# Shaping a nanobody against a HicB antitoxin

The target is a bacterial HicB family antitoxin.

Target sequence: MADASHYTYRVTWSEDDGEFVGAVAEFPSLSWLAETQAEALDGVIGVVREVLEDMALTGEQPPVPIADRPYSGKFMVRTSPQVHRTLAIEAEEQGVSLNMLVNQKITAPTAPRSAAAGAA

Starting nanobody, numbered sequentially along its chain: QVQLVESGGGSVQAGGSLRLSCAASGNTDILRQMGWFRQAPGKEREGVAALYTVGTGTYYADSVKGRFTVSLDNAKNTVYLQMNSLKPEDTALYYCAANNRLSSSFFRKPDKIDYWGQGTQVTVSA

Predicted starting complex, target first:
């Protein structure tokens, strides 16, 4: 049985509801409204536990908590041939591997897009 | 849009039993909480019993614990209130209520409830 405490929870204020909303990434249809952050968190964790118990009774598989998934650091990116060629040229120009260039780009701080457009 | 229709009210002597039904129709997939409130003449509307439509959670006002049971038939989108060991103090207009969200404030904030039924009268004579 999945441990409900391993799921990724967030508590946010909802202006429309005038209350805090507890949510869980792995169960996007579940949330809990309460007057305090603590109550909202306890509520959404509680309903997740009840859903997990129900899934166990029916034989349905719960989602694996994001925190419990393996991350090797290896994944495939599928992109257009044009983007691939552009990256390959840039990597050669900088004297680095394509993997190194891509890693540099995905880890670099991003300037706000609208601010950059306005400067142009 | 959700519509709630109560039934099963009536008159009974103290110690008797009644079963109320609340049939939900329309876009019922959005419902997350359902339950019962009551209002006696000259009193504020108060929460009685409620449940979550997700999971198995139920909760009750202290005055009805052990005597009343709330349950849900998902196939019929119907919530029931089984009322046993009825007392004259249980005399009231009973309302079905439903929310689109799970909330700790269901009984405390009736003005935030999304849907109400028309009410069904329960009268318990001494």
């Amino acid at each position: 049985m999945a441990d409900a405490s391993h799921y990724t929870y967030r508590v946010t204020w909802s202006e429309d509801d005038g209350e805090f909303v507890g949510a869980v990434a792995e169960f996007p249809s579940l949330s809990w409204l309460a007057e305090t952050q603590a109550e909202a968190l306890d509520g959404v964790i509680g309903v997740v536990r009840e859903v997990l118990e129900d899934m166990a009774l029916t034989g349905e598989q719960p989602p694996v908590p994001i925190a419990d998934r393996p991350y090797s650091g290896k994944f495939m990116v599928r992109t257009s041939p044009q983007v691939h060629r552009t990256l390959a040229i840039e990597a050669e120009e900088q004297g680095v591997s394509l993997n190194m260039l891509v890693n540099q780009k995905i880890t670099a701080p991003t300037a706000p897009r609208s601010a950059a457009a306005g400067a142009a | 849009q959700v519509q709630l229709v109560e039934s099963g009210g009536g008159s009974v002597q103290a110690g008797g039993s009644l079963r109320l039904s609340c049939a939900a129709s329309g876009n019922t997939d959005i419902l997350r909480q359902m339950g019962w409130f009551r209002q006696a003449p000259g009193k504020e509307r108060e929460g009685v019993a409620a449940l979550y439509t997700v999971g198995t959670g139920t909760y009750y006002a202290d005055s009805v614990k052990g005597r009343f049971t709330v349950s849900l038939d998902n196939a019929k989108n119907t919530v029931y209130l089984q009322m046993n060991s009825l007392k004259p103090e249980d005399t009231a207009l009973y309302y079905c209520a439903a929310n689109n969200r799970l909330s700790s404030s269901f009984f405390r904030k009736p003005d935030k409830i999304d849907y109400w039924g028309q009410g069904t009268q329960v009268t318990v004579s001494a």

Every structure and binding effect described here is a computer prediction, not a measurement.

## Around target W32 and E19

Problem: Will Y52L in CDR2 and L102M in CDR3 let the starting binder engage the target more strongly?

Solution: Yes, more strongly, by prediction. Binder position 52 still rests against target W32. M102, like the leucine before it, touches target W32 and V47 and pairs its backbone with target L33. With the partners unchanged, a better nonpolar fit is plausible, though neither change can be credited alone. This design becomes the reference, the best so far, on which later steps build.

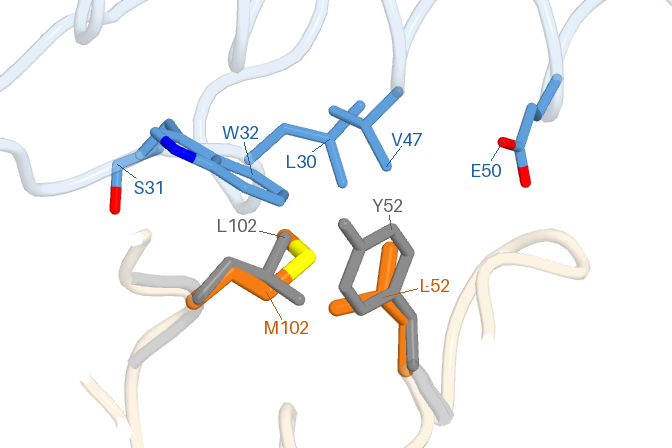
Y52L and L102M near target W32 and V47, with old side chains in gray, new ones in orange and target residues in blue. In every panel, a dashed line is a polar contact in that particular model; only those that persist from model to model count as bonds in the text.

Problem: Imagine a binder that differs from the reference only by G57F in CDR2 and S105K in CDR3. How would its affinity compare?

Solution: Predicted affinity is far lower. In the reference, binder G57 makes a backbone hydrogen bond to target E50, and S105 bonds to target E19. The variant cannot be placed reliably, so its contacts offer no explanation. The loop may need glycine's smallness or flexibility.

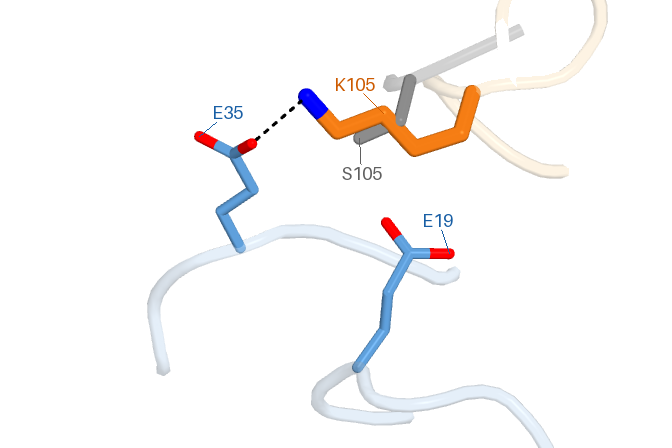
S105K beside target E19 and E35.

Problem: Is the interaction likely to be reinforced by M102Y and S105A, both in CDR3?

Solution: No, it is predicted to stay about as it is. Binder Y102 keeps methionine's contacts, while A105 loses the hydrogen bond to target E19. Binder S103 loses its E19 bond and L33 packing, and R108 its salt bridge to target E35. New hydrogen bonds, from binder G55 to target D54 and binder K112 to target D17, may compensate. The reference stays.

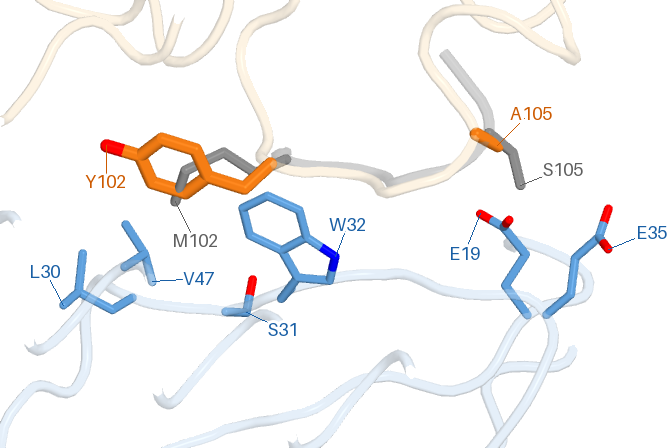
M102Y and S105A with target W32, V47 and E19.

## Target V47 and the acidic loops

Problem: Will V54D in CDR2 and K112H in CDR3 give the binder a stronger hold?

Solution: No, the predicted hold is weaker. Binder V54 lies against target V47, whereas aspartate finds no lasting partner, probably because a charge suits this nonpolar patch poorly. Binder T56 also loses its backbone bond to target E50, and K109 its salt bridge to target E19. Position 112 only grazes the target either way.

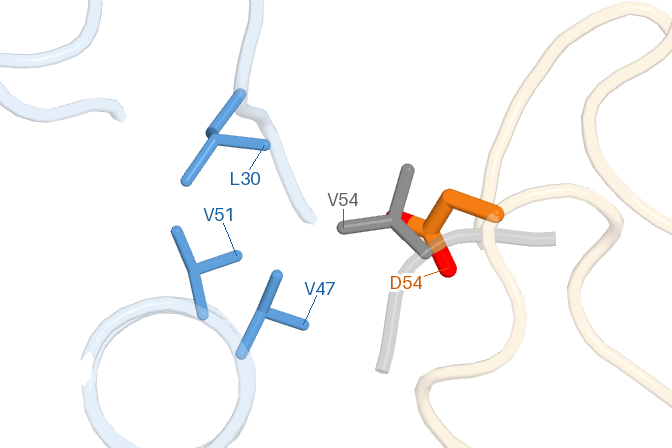
V54D near target L30, V47 and V51.

Problem: Suppose only R108K and K112W, in CDR3, separate a binder from the reference. How would its affinity compare?

Solution: Computed affinity is comparable, and neither change is kept. Binder K108 retains the positive charge and the salt bridge to target E35. W112 lies against target D17 and E19, where lysine only brushes D16 and D17. An aromatic ring may gain little from such acidic neighbors.

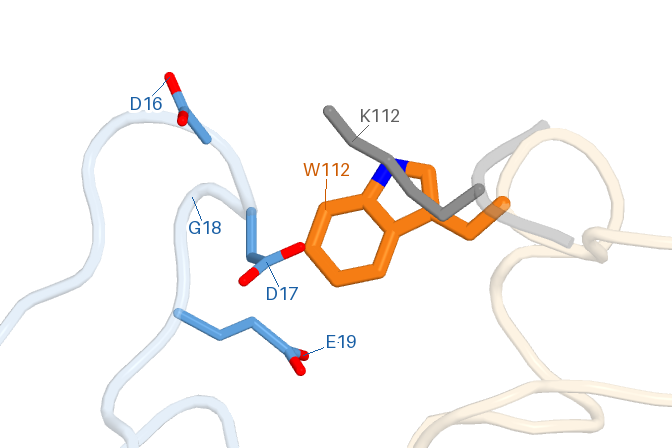
K112W beside target D16, D17, G18 and E19.

Problem: Are M102V and R108K likely to reinforce the interaction?

Solution: No, modelled binding is roughly unchanged, so the reference stays. The shorter binder V102 no longer reaches target V47 but keeps the W32 packing and L33 backbone bond, which appear to matter more. Binder K108 still pairs with target E35. Binder S103 loses its bond to the L33 backbone, and K109 trades target E19 for the G18 backbone.

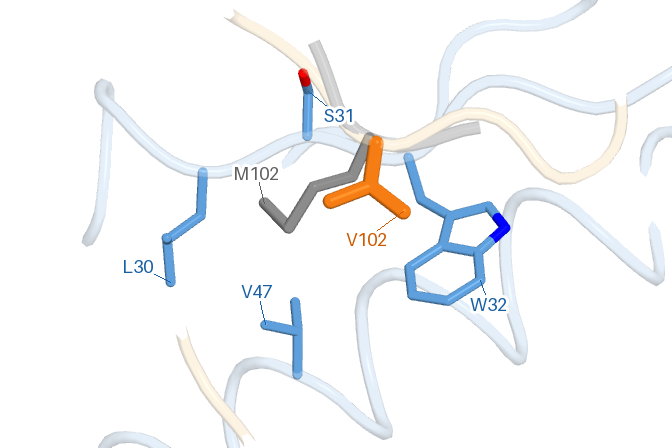
M102V with target W32 and V47.

## Along target W32, L33 and A34

Problem: Will G55K in CDR2 and S103D in CDR3 make the binder engage more strongly?

Solution: No, less strongly in the prediction. Binder S103 hydrogen-bonds to target E19 and the L33 backbone. Aspartate loses those bonds and sets a negative charge near E19, which also loses its salt bridge to binder K109. Repulsion is a likely cost, even as binder K55 gains contact with target V47 and E50.

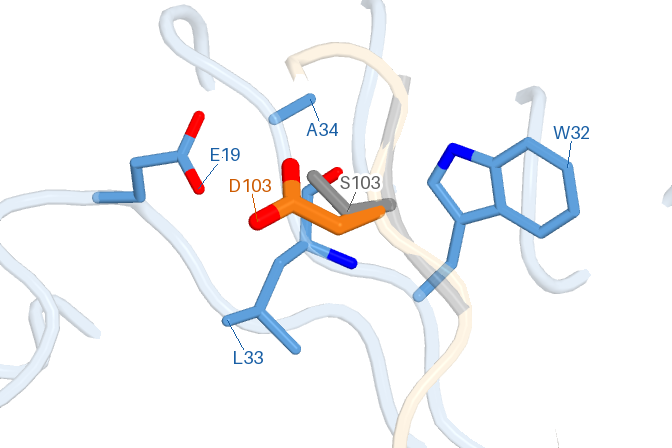
S103D near target E19 and L33.

Problem: Picture the reference with G57N in CDR2 and S104Y in CDR3. What happens to affinity?

Solution: It is predicted to fall sharply. Binder N57 loses glycine's backbone bond to target E50. Y104 keeps its backbone pairing with target L33 and spreads over W32, E39 and G43, but gives up serine's hydrogen bond to W32. Added bulk seems a poor substitute for these bonds.

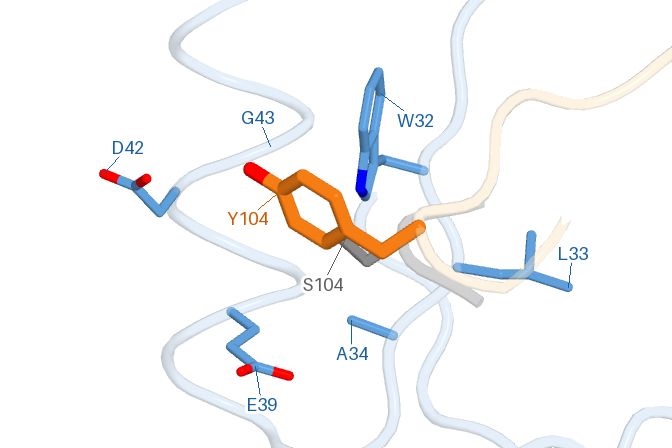
S104Y with target W32, E39 and G43.

Problem: Is the interaction likely to be reinforced by pairing S104Y with K109R, also in CDR3?

Solution: No, it is expected to be undermined. Binder Y104 again loses the hydrogen bond to target W32, though it gains one to D42. R109 bonds to the backbone of target D17 in place of lysine's salt bridge to E19. Tyrosine is common to this step and the previous one, making it a suspect, but it is never tested alone.

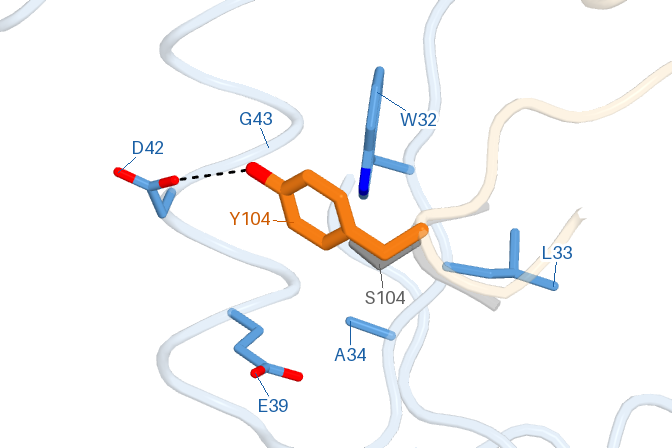
S104Y with target W32, L33 and D42.

## Both binder loops and their partners

Problem: Will V54Y and K112Y let the binder grip the target more strongly?

Solution: No, predicted binding is weaker. Binder Y54 gives up valine's packing against target V47 and only skims L30 and V51, while Y112 hardly meets target D17. Taken with V54D, this suggests that position 54 prefers a compact nonpolar side chain.

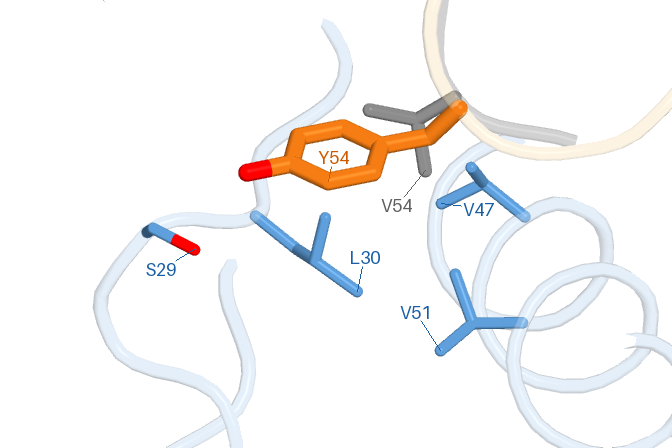
V54Y near target L30, V47 and V51.

Problem: Imagine V54Y combined with S104R instead. How would affinity compare with the reference?

Solution: Computed affinity is much lower. No trustworthy arrangement of the complex emerges, so the new contacts are unknown. Both changes enlarge small binder residues that meet target V47 and W32, making crowding a possible cause.

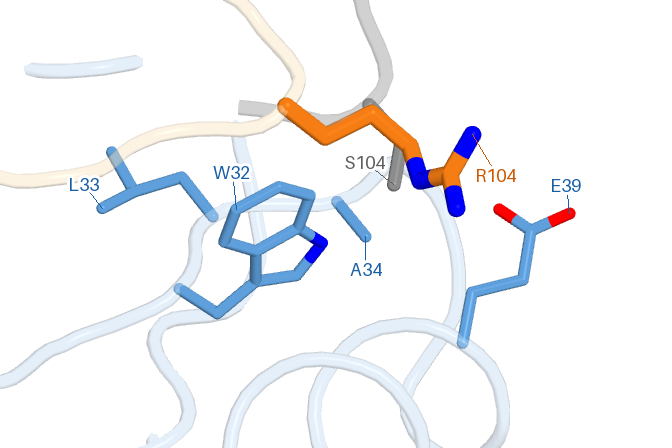
S104R beside target W32, L33, A34 and E39.

Problem: Are R101F and S105R, in CDR3, likely to reinforce the interaction?

Solution: No, they are predicted to undermine it severely. Binder F101 still touches target L33 but cannot replace arginine's salt bridge to D17. R105 exchanges serine's bond to target E19 for a salt bridge to E35, and binder S103 stops packing against L33. Similar losses at 103 and 105 are tolerated in the M102Y and S105A step, so the missing D17 pairing or the bulk of R105 is the likelier cost.

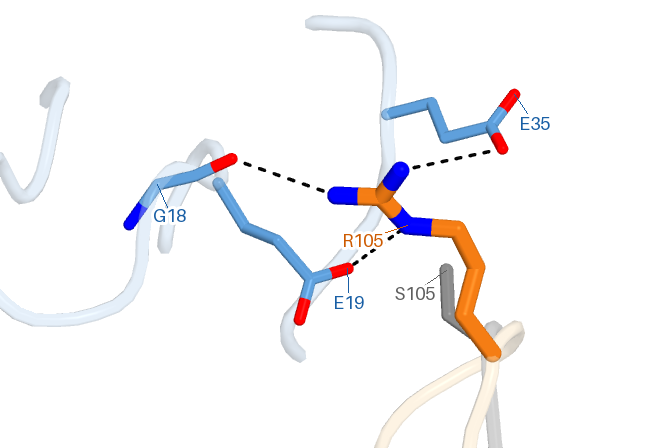
S105R near target G18, E19 and E35.

Problem: Will L52F and S104T let the binder engage more strongly?

Solution: No, far less strongly, as modelled. Binder F52 still meets target W32, and T104 retains serine's bonds to target W32 and L33. The contacts do not explain the drop, although both side chains grow beside the same tryptophan.

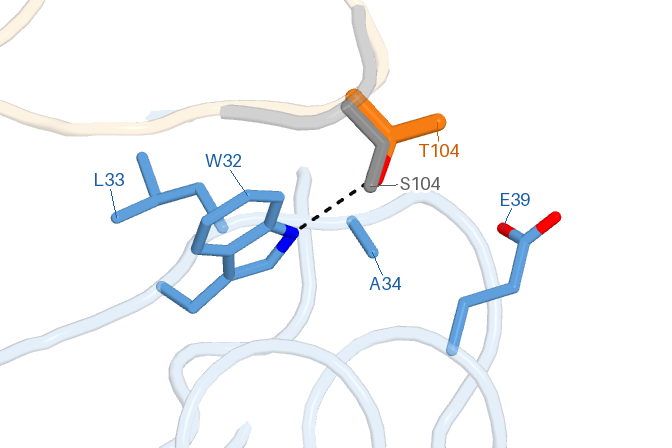
S104T with target W32, L33 and A34.

Problem: Consider a binder that departs from the reference only by G57D and K112P. How would its affinity compare?

Solution: Expected affinity is lower. Binder D57 loses the backbone bond to target E50 and brings a like charge near it, which probably repels. P112 loses what little contact lysine has with target D16 and D17, and may also constrain CDR3.

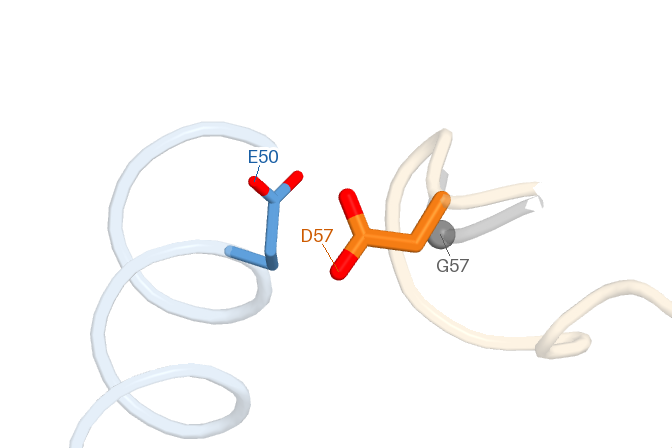
G57D beside target E50.

Problem: Is the interaction likely to be reinforced by L52P and R108Y?

Solution: No, the prediction is that it weakens. Binder P52 loses the packing against target W32, and uncharged Y108 loses the salt bridge to target E35. Neither finds another stable partner. That bridge disappears without net harm in an earlier step, so suspicion leans toward the proline.

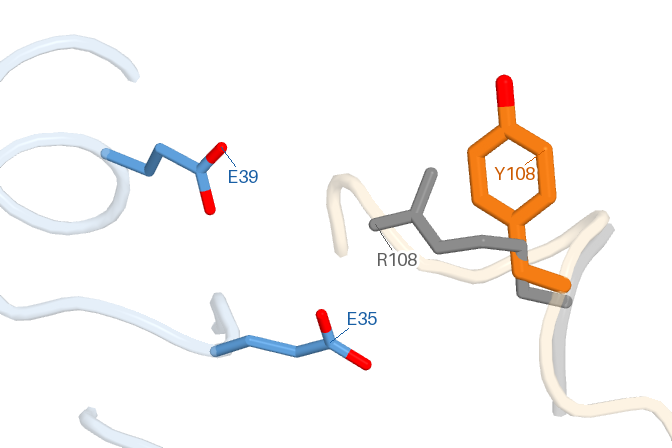
R108Y near target E35 and E39.

Problem: Imagine the reference altered only by T56N in CDR2 and M102I in CDR3. How would its affinity compare?

Solution: Predicted affinity is higher, and both changes are kept. Binder N56 retains the backbone bond to target E50 but loses threonine's additional bond to it. I102 keeps target W32 and L33 while releasing V47. Elsewhere, binder S103 loses its bond to the L33 backbone, and binder R32 in CDR1 gains a hydrogen bond to target S29. A subtle reseating may account for the gain, which cannot be assigned to either change alone.

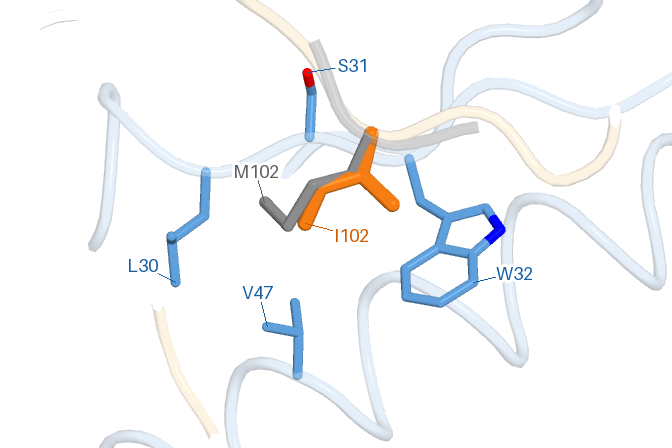
M102I with target L30, S31, W32 and V47.

## The whole interface

The best design overall carries Y52L, T56N and L102I. It is predicted to bind better than the start, with moderate confidence in its modelled interface.

Final sequence: QVQLVESGGGSVQAGGSLRLSCAASGNTDILRQMGWFRQAPGKEREGVAALLTVGNGTYYADSVKGRFTVSLDNAKNTVYLQMNSLKPEDTALYYCAANNRISSSFFRKPDKIDYWGQGTQVTVSA

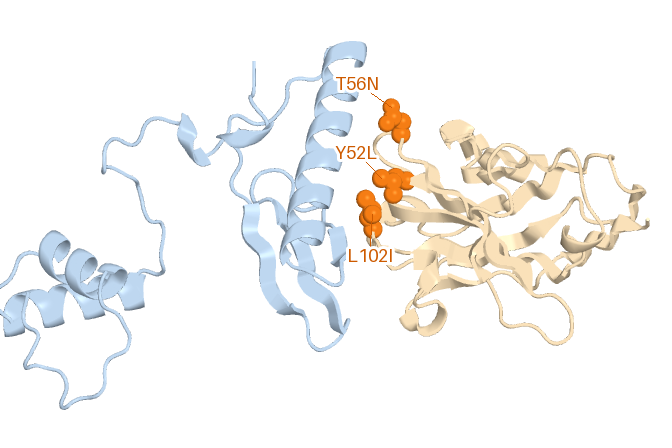
The final complex, with the target in pale blue, the binder in pale orange and the side chains changed from the start as orange spheres.

The predictions favor a binder whose positions 102 and 104 pair their backbones with target L33, while hydrophobic side chains at 52 and 102 cover target W32. Leucine suits 52. Position 102 accepts several shapes and need not reach target V47. Small serines at 103 to 105 supply hydrogen bonds to target E19 and W32, though alanine appears tolerable at 105.

Around this core, they favor binder R101 paired with target D17, a compact nonpolar residue at 54 (finally against target L30), a backbone bond from 56 to target E50, and glycine at 57. Binder positions 108 and 112 seem more permissive.

Because changes come in pairs, the cautions are inferences. The predictions disfavor acidic side chains near target E19, E50 or V47, anything larger at binder 57 or 104, long basic side chains at 105, and removal of the positive charge at 101.